The binder covers a surface of the UBN2 domain-containing protein from Phaseoleae that is formed by two helical stretches near the C-terminus and the loop between them. The patch mixes nonpolar side chains with threonines, a histidine and several charged residues. All structures and binding outcomes described here come from computation, and none has been tested by experiment.

Target sequence: MEGYSTNKSPLFKGVKCNKLSLLTRKYELFAMEDGEDIQAMFGSFQTILNELHCLNTNFDNYDNIDKILRSLSRKWRPQITTLRTVKNLHSMSIEELIGTLKVHE

Starting binder, an 82-residue minibinder: NTARRLRRQLRRFERRFERAVGGGSRSSEEQQLEFLLFMLEYYLDNYERNGRDPALLNFIQNIFETYQRIDRRYRERRRRRQ

Structure prediction before any mutation:
């Protein structure tokens, strides 16, 4: 009875792949909204990361730092430019980066 | 000790910056210098609480170097306008 095994396995894989693809797209398209503060932005980002983690998907710290810097609203552009000139930026955690931005705000 | 020396250097840079900037809106270079001073304060506080981390010390030194490079360009630019 190949229908039982084939039907169950392909359907389950298809549903999981759809959800992962949607979350990955949500991560890629993530951006800070105008007027949003750092804490609210980070909460939204953290939710996406938690959902990806539940699907056994984790981006490394460097990718997440870079993604946050690419996602900040336009008013942060001078700080982003400055941060990108500092060597070894990826040695800090996303929590440290967010803490820095929250204190500056 | 290392943290004390870095604190003295940071205070010297802060005073130099404050004397150089006016009360109006800040230029791009002035905004970068201001943010670098903020970062130095933030990470030096962190280093003092966690003084065993050579990677953090190296990061702080990279920030100091970046500050000095931008500050040199800023002063050269101001001299040419005068």
């Amino acid at each position: 009875m190949e229908g039982y095994s084939t039907n169950k396995s392909p359907l389950f894989k298809g549903v999981k792949c759809n959800k992962l693809s949607l979350l990955t797209r949500k991560y890629e398209l993530f951006a800070m909204e105008d007027g949003e503060d750092i804490q609210a932005m980070f909460g939204s980002f953290q939710t996406i990361l938690n959902e990806l983690h539940c699907l056994n998907t984790n981006f490394d710290n460097y990718d997440n730092i870079d993604k946050i810097l690419r996602s900040l609203s336009r008013k942060w552009r001078p700080q982003i430019t400055t941060l990108r000139t500092v060597k070894n930026l990826h040695s800090m955690s996303i929590e440290e980066l967010i803490g820095t931005l929250k204190v500056h705000e | 000790n290392t943290a004390r020396r870095l604190r003295r250097q940071l205070r010297r840079f802060e005073r130099r910056f404050e004397r150089a900037v006016g009360g109006g809106s800040r230029s791009s270079e002035e905004q970068q210098l201001e943010f670098l001073l903020f970062m130095l304060e933030y990470y030096l506080d962190n280093y003092e609480r966690n003084g065993r981390d050579p990677a953090l010390l190296n990061f702080i030194q990279n920030i100091f170097e970046t500050y000095q490079r931008i500050d040199r360009r800023y002063r050269e630019r101001r001299r040419r306008r005068q």

At the start, binder helix 2 makes most of the contacts. Its Q31, F35, L36 and M39 lie along the target stretch from P78 to L83, while F38, Y42 and Y43 face the region from M92 to H104. From helix 3, F59 and N62 reach target V86 and K87. Every change is to the binder, and each variant is made from, and compared with, the best design so far.

## Variant 1

Per the model, F35S+F38K+N58E probably impairs recognition of the target. Binder F35 had packed against target Q79, T82, L83 and H104, and F38 against V103 and H104, whereas N58 only grazed target N88. The variant has no reliable bound arrangement. Trading two aromatic rings for polar side chains plausibly removes too much packing, although the three effects cannot be separated.

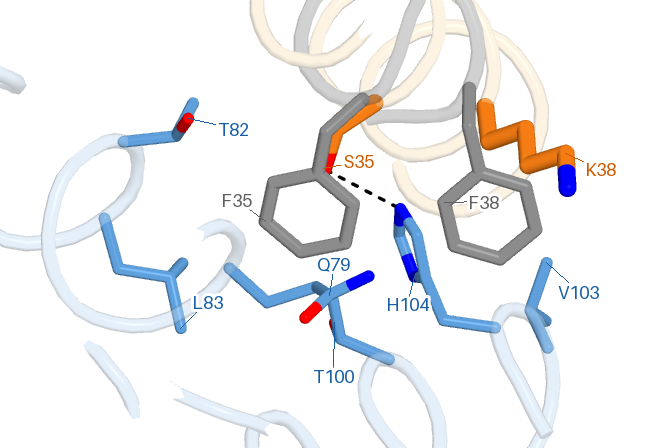
F35S and F38K near target Q79, T82, L83, V103 and H104, with old side chains in gray, new ones in orange and target residues in blue. The close-ups each come from a single predicted structure, whose polar contacts are dashed; a bond that most other predictions lack is treated as absent in the text.

## Variant 2

With F35L in place, predicted binding is much weaker than for the starting design, and the binder can no longer be placed with confidence. Leucine is still hydrophobic, so that property alone is insufficient. The broad phenyl ring is probably needed to reach target L83 on one helix and H104 on the other.

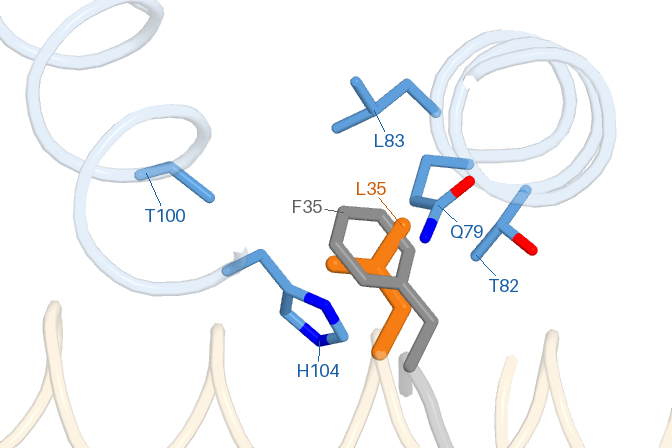
F35L beside target Q79, T82, L83, T100 and H104.

## Variant 3

Following L36Y+Y42T+Y43N+N62D, modelled binding is greatly reduced. Binder L36 had rested on target T82, and Y42 on G99 and T100. Y43 had packed on target M92 and hydrogen-bonded to T100, while N62 bonded to the K87 backbone. No dependable complex emerges. Shortening both tyrosines may leave the second target helix poorly covered, but the other changes could also contribute.

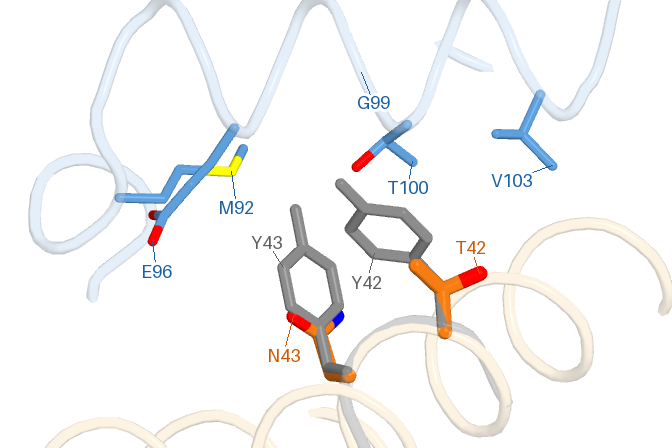
Y42T and Y43N, overlaid on the earlier design's pose, with target M92, E96, G99, T100 and V103.

## Variant 4

The sequence containing Q32N+F38I+Y42H is predicted to bind far more loosely, and its position on the target is uncertain. Binder Q32 had only brushed target P78 and T82, but F38 and Y42 together covered G99, T100, V103 and H104. Smaller replacements may fit that face less well, though no single change can be blamed.

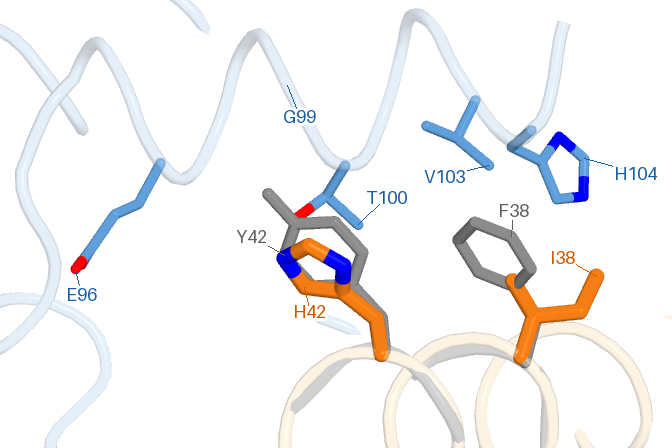
Y42H and F38I, superimposed on the earlier design's pose, near target E96, G99, T100, V103 and H104.

## Variant 5

F38W+Y43V+N58V sharply reduces computed binding, again without a credible docked structure. Tryptophan adds bulk where binder F38 met target V103 and H104, and valine cannot make the hydrogen bond from Y43 to target T100. Either could be costly, as could placing two β-branched valines in helices.

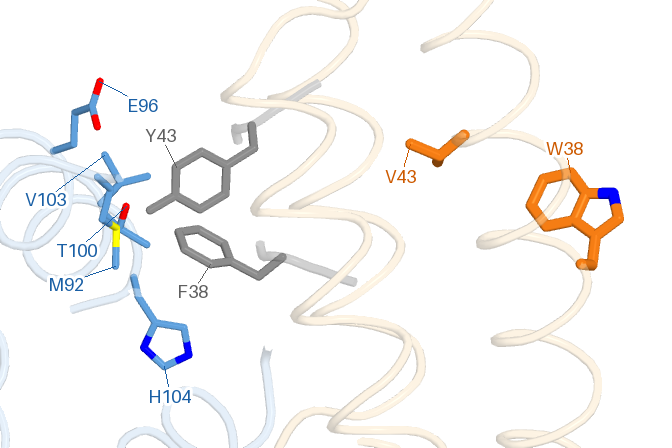
Y43V and F38W, laid onto the earlier design's pose, with target M92, E96, T100, V103 and H104.

## Variant 6

Per the model, R4A+G22P+F38S probably enhances recognition by a wide margin, and this becomes the best design so far. Binder positions 4, in helix 1, and 22, in a loop, make no lasting target contact before or after. S38 gives up the phenylalanine's packing on target V103 but stays against H104 and hydrogen-bonds to it. Binder E34 now also packs on H104. Y43 moves its hydrogen bond from target T100 to E96 while packing on T100, and N62 loses its bond to the K87 backbone.

A small hydroxyl side chain may suit the histidine and let the helix settle differently. Proline could also stiffen the loop, so the gain belongs to the three changes together.

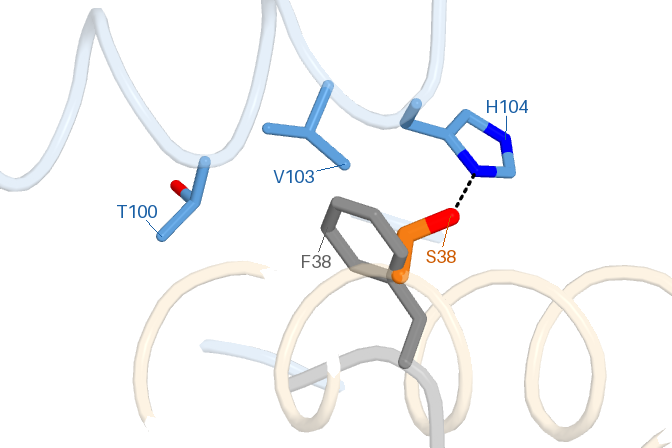
F38S next to target T100, V103 and H104.

## Variant 7

With Q32M+E34D+F35M in place, expected binding is much weaker than for the best design so far, and no trustworthy complex is obtained. Binder Q32 had packed on target P78 and T82, and E34 on H104. F35 had lain among target Q79, T82, L83, T100, L101 and H104. Flexible methionine may be a poor substitute for that ring, as leucine was, though its effect is not isolated.

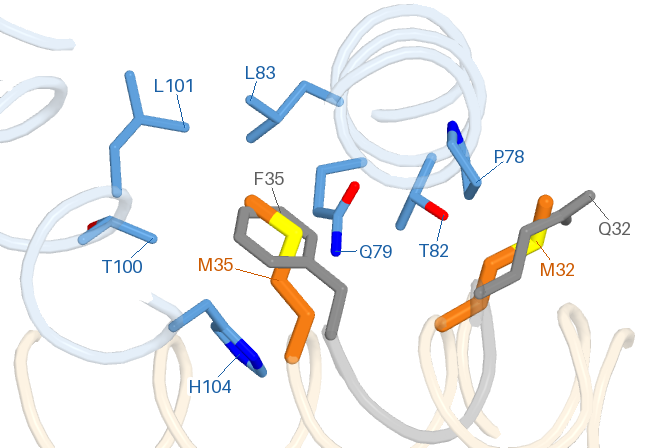
F35M and Q32M among target P78, Q79, T82, L83, T100, L101 and H104.

## Variant 8

Following Y42H, predicted binding falls steeply. The tyrosine had lain across target E96, G99, T100 and V103, whereas histidine only skims E96 and T100. Binder S38 also stops packing on target H104. Glycine leaves a flat spot on a helix, and a large ring probably covers G99 better than the smaller, more polar imidazole.

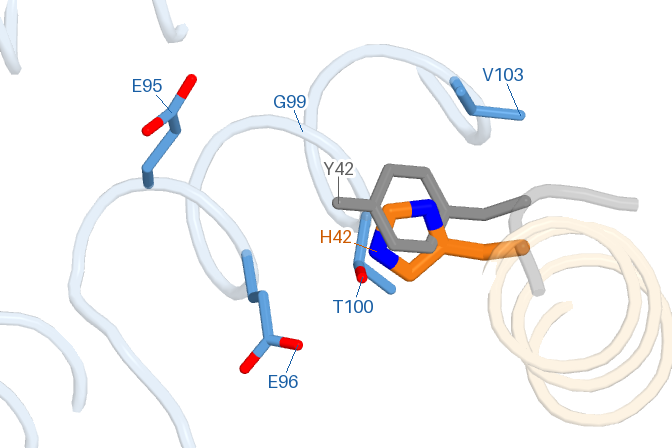
Y42H facing target E95, E96, G99, T100 and V103.

## Variant 9

The sequence containing M39I is predicted to bind about as tightly as before, and the change is not kept. Methionine had packed on target L83 and V86, which the shorter isoleucine touches only lightly. Binder T66 also loses its contact with V86. This hydrophobic spot appears to tolerate a looser fit.

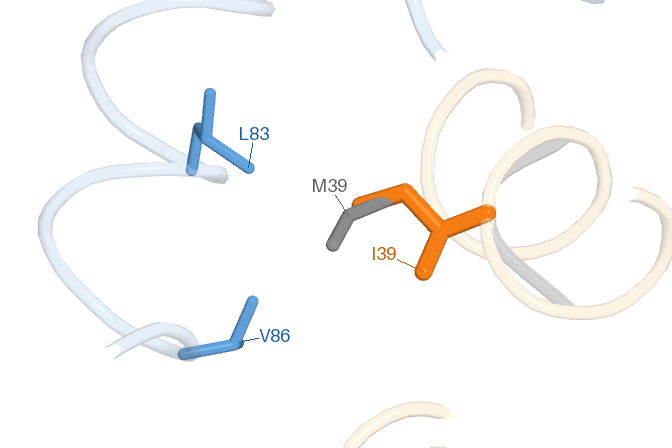
M39I beside target L83 and V86.

## Variant 10

E34K+S38F+E41D+F59T reduces modelled binding. The restored F38 packs on target V103 and H104, but the serine's hydrogen bond is gone. Binder K34 and D41 lose their predecessors' contacts with target H104 and V103, respectively. T59 scarcely reaches target K87, on which F59 had packed, and F35 leaves L101. New contacts from binder Y43 to target K87, and from N62 and I63 to V86, evidently do not compensate. The result is consistent with a preference for serine at 38 but does not establish it.

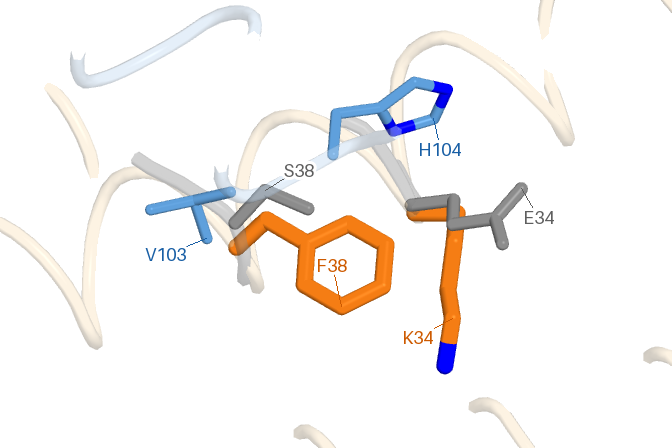
S38F and E34K near target V103 and H104.

## Variant 11

Per the model, Q32F probably impairs recognition severely. The glutamine had packed on target P78 and T82, and with phenylalanine there is no convincing bound position. A rigid ring may be too bulky for this approach to the first target helix.

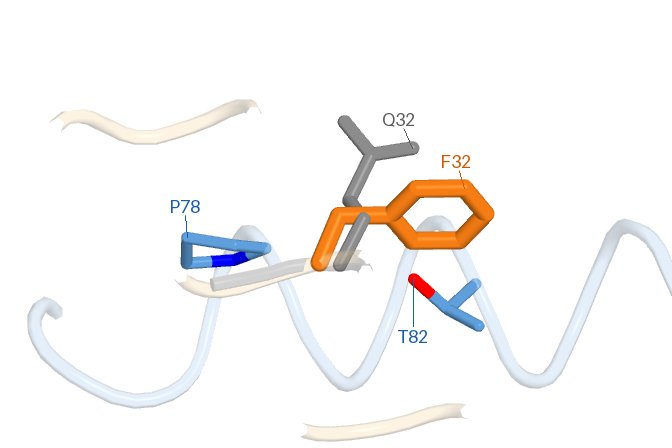
Q32F, overlaid on the earlier design's pose, with target P78 and T82.

## Variant 12

With Q31F in place, computed binding is about the same as for the best design so far, which is retained. Phenylalanine packs on target P78 just as glutamine did, while binder F35 loses contact with target T100. Position 31 seems to have room for a ring that its neighbour cannot accept.

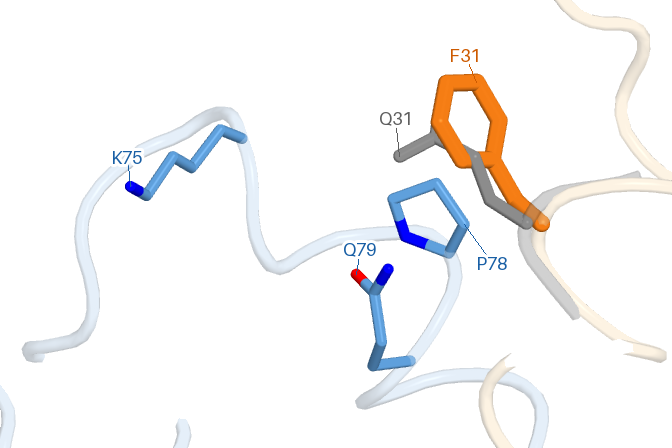
Q31F near target K75, P78 and Q79.

## Variant 13

Following I70F, predicted binding is enhanced, and the change is carried forward. Neither residue at this helix 3 position contacts the target steadily, but binder Q31 gains a hydrogen bond to target Q79. The effect is presumably indirect, perhaps through packing between the binder's own helices.

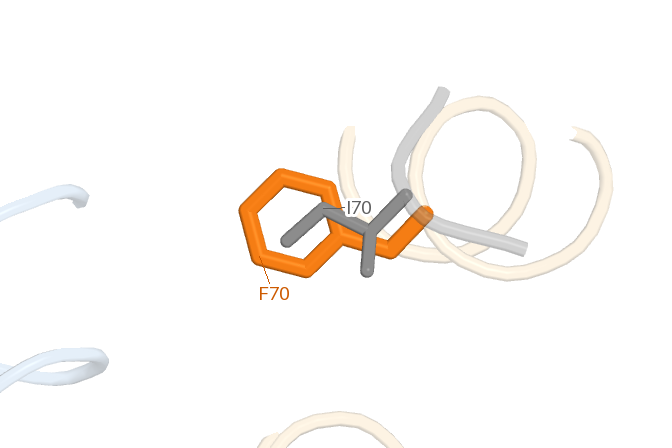
I70F, with no target residue close enough to be drawn.

## Variant 14

The sequence containing L44F is expected to bind far more loosely. Position 44 lies in binder helix 2 but has no persistent target contact with either side chain, so the contacts do not explain the loss. The larger ring might disturb the binder's own fold.

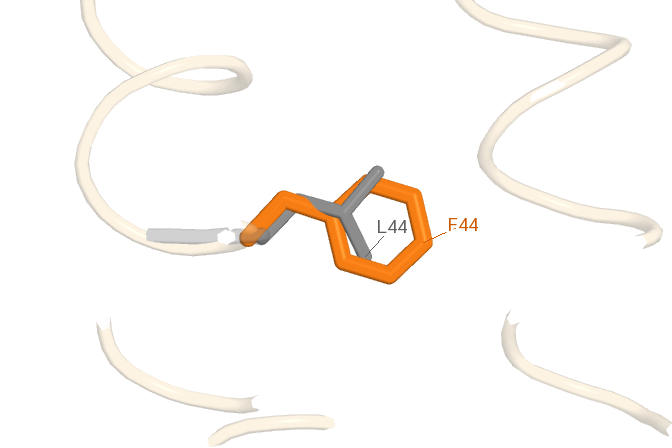
L44F, shown without target residues because none lies nearby.

## Variant 15

Q31W+Q32N+F35Y+L36F greatly reduces predicted binding and leaves the binder without a well-defined placement. Binder Q31 and Q32 had packed on target P78, Q31 had hydrogen-bonded to Q79, and L36 had rested on T82. Tyrosine adds a hydroxyl where F35 sat against target L83 and L101. Crowding or a buried polar group may be responsible, but the changes are confounded.

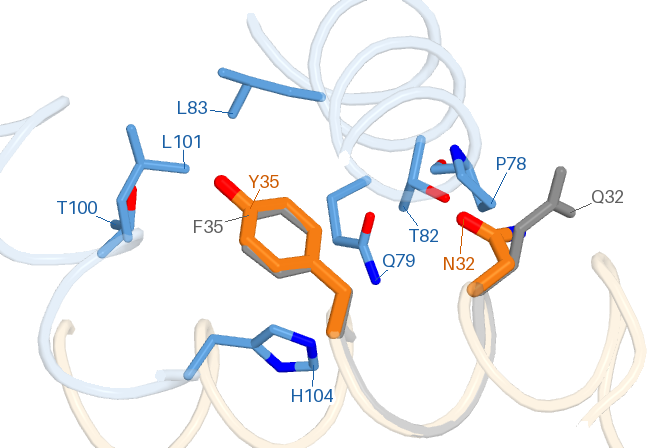
F35Y and Q32N, superimposed on the earlier design's pose, among target P78, Q79, T82, L83, T100, L101 and H104.

## Variant 16

Per the model, S28V+L56T+N62K+I63V probably enhances recognition, and all four changes are kept. Binder V28 packs on target P78, which serine only grazed, offering a nonpolar partner to the proline ring. The long K62 side chain hydrogen-bonds to the target V86 backbone, where N62 had no stable contact, and F59 gains packing on V86. Positions 56 and 63 remain without steady target contacts. The bond from binder Q31 to target Q79 is lost, as is the packing of Y43 on T100. The new contacts plausibly outweigh these losses, although no change is tested alone.

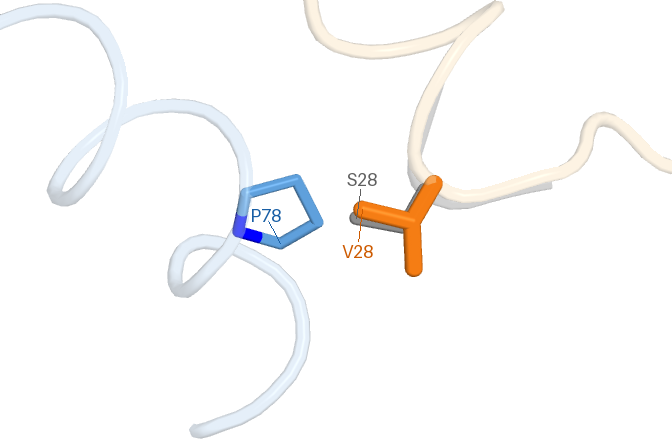
S28V beside target P78.

## The resulting design

The best design overall is variant 16, which carries R4A+G22P+S28V+F38S+L56T+N62K+I63V+I70F. Its interface is modelled with confidence, and it is predicted to bind far better than the starting design.

Final sequence: NTAARLRRQLRRFERRFERAVPGGSRSVEEQQLEFLLSMLEYYLDNYERNGRDPATLNFIQKVFETYQRFDRRYRERRRRRQ

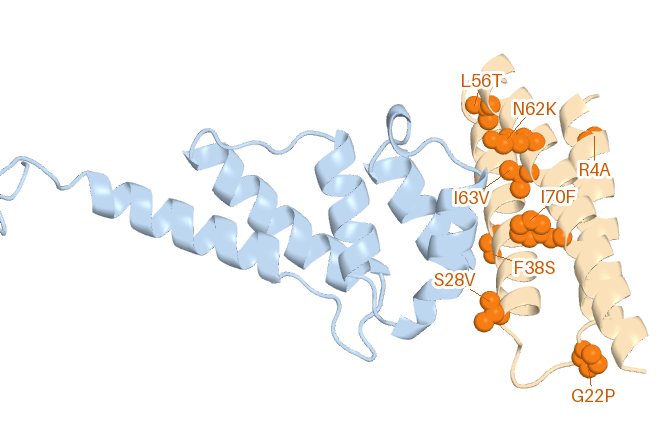
The whole final complex, with the target in pale blue, the binder in pale orange and side chains that differ from the start as orange spheres.

## What the target wants from a binder

The predictions favor a helix that spans both target helices with two aromatic anchors. Phenylalanine at binder position 35 sits among target Q79, T82, L83, T100, L101 and H104, and tyrosine at 42 covers E96, G99, T100 and V103. Around these, the favored design has a small hydrogen-bonding serine at 38 against target H104, glutamates at 34 and 41 against H104 and V103, and Y43 bonded to E96. Binder V28, Q31 and Q32 surround target P78, L36 rests on T82, and M39, F59, K62 and T66 gather around V86. Support for most of these surrounding choices comes only from contacts or combined changes.

Positions 31 and 39 tolerate phenylalanine and isoleucine, respectively. The predictions argue against shrinking either anchor and against phenylalanine at 32 or 44. Positions away from the interface also matter, since phenylalanine, so costly at 44, is favored at 70.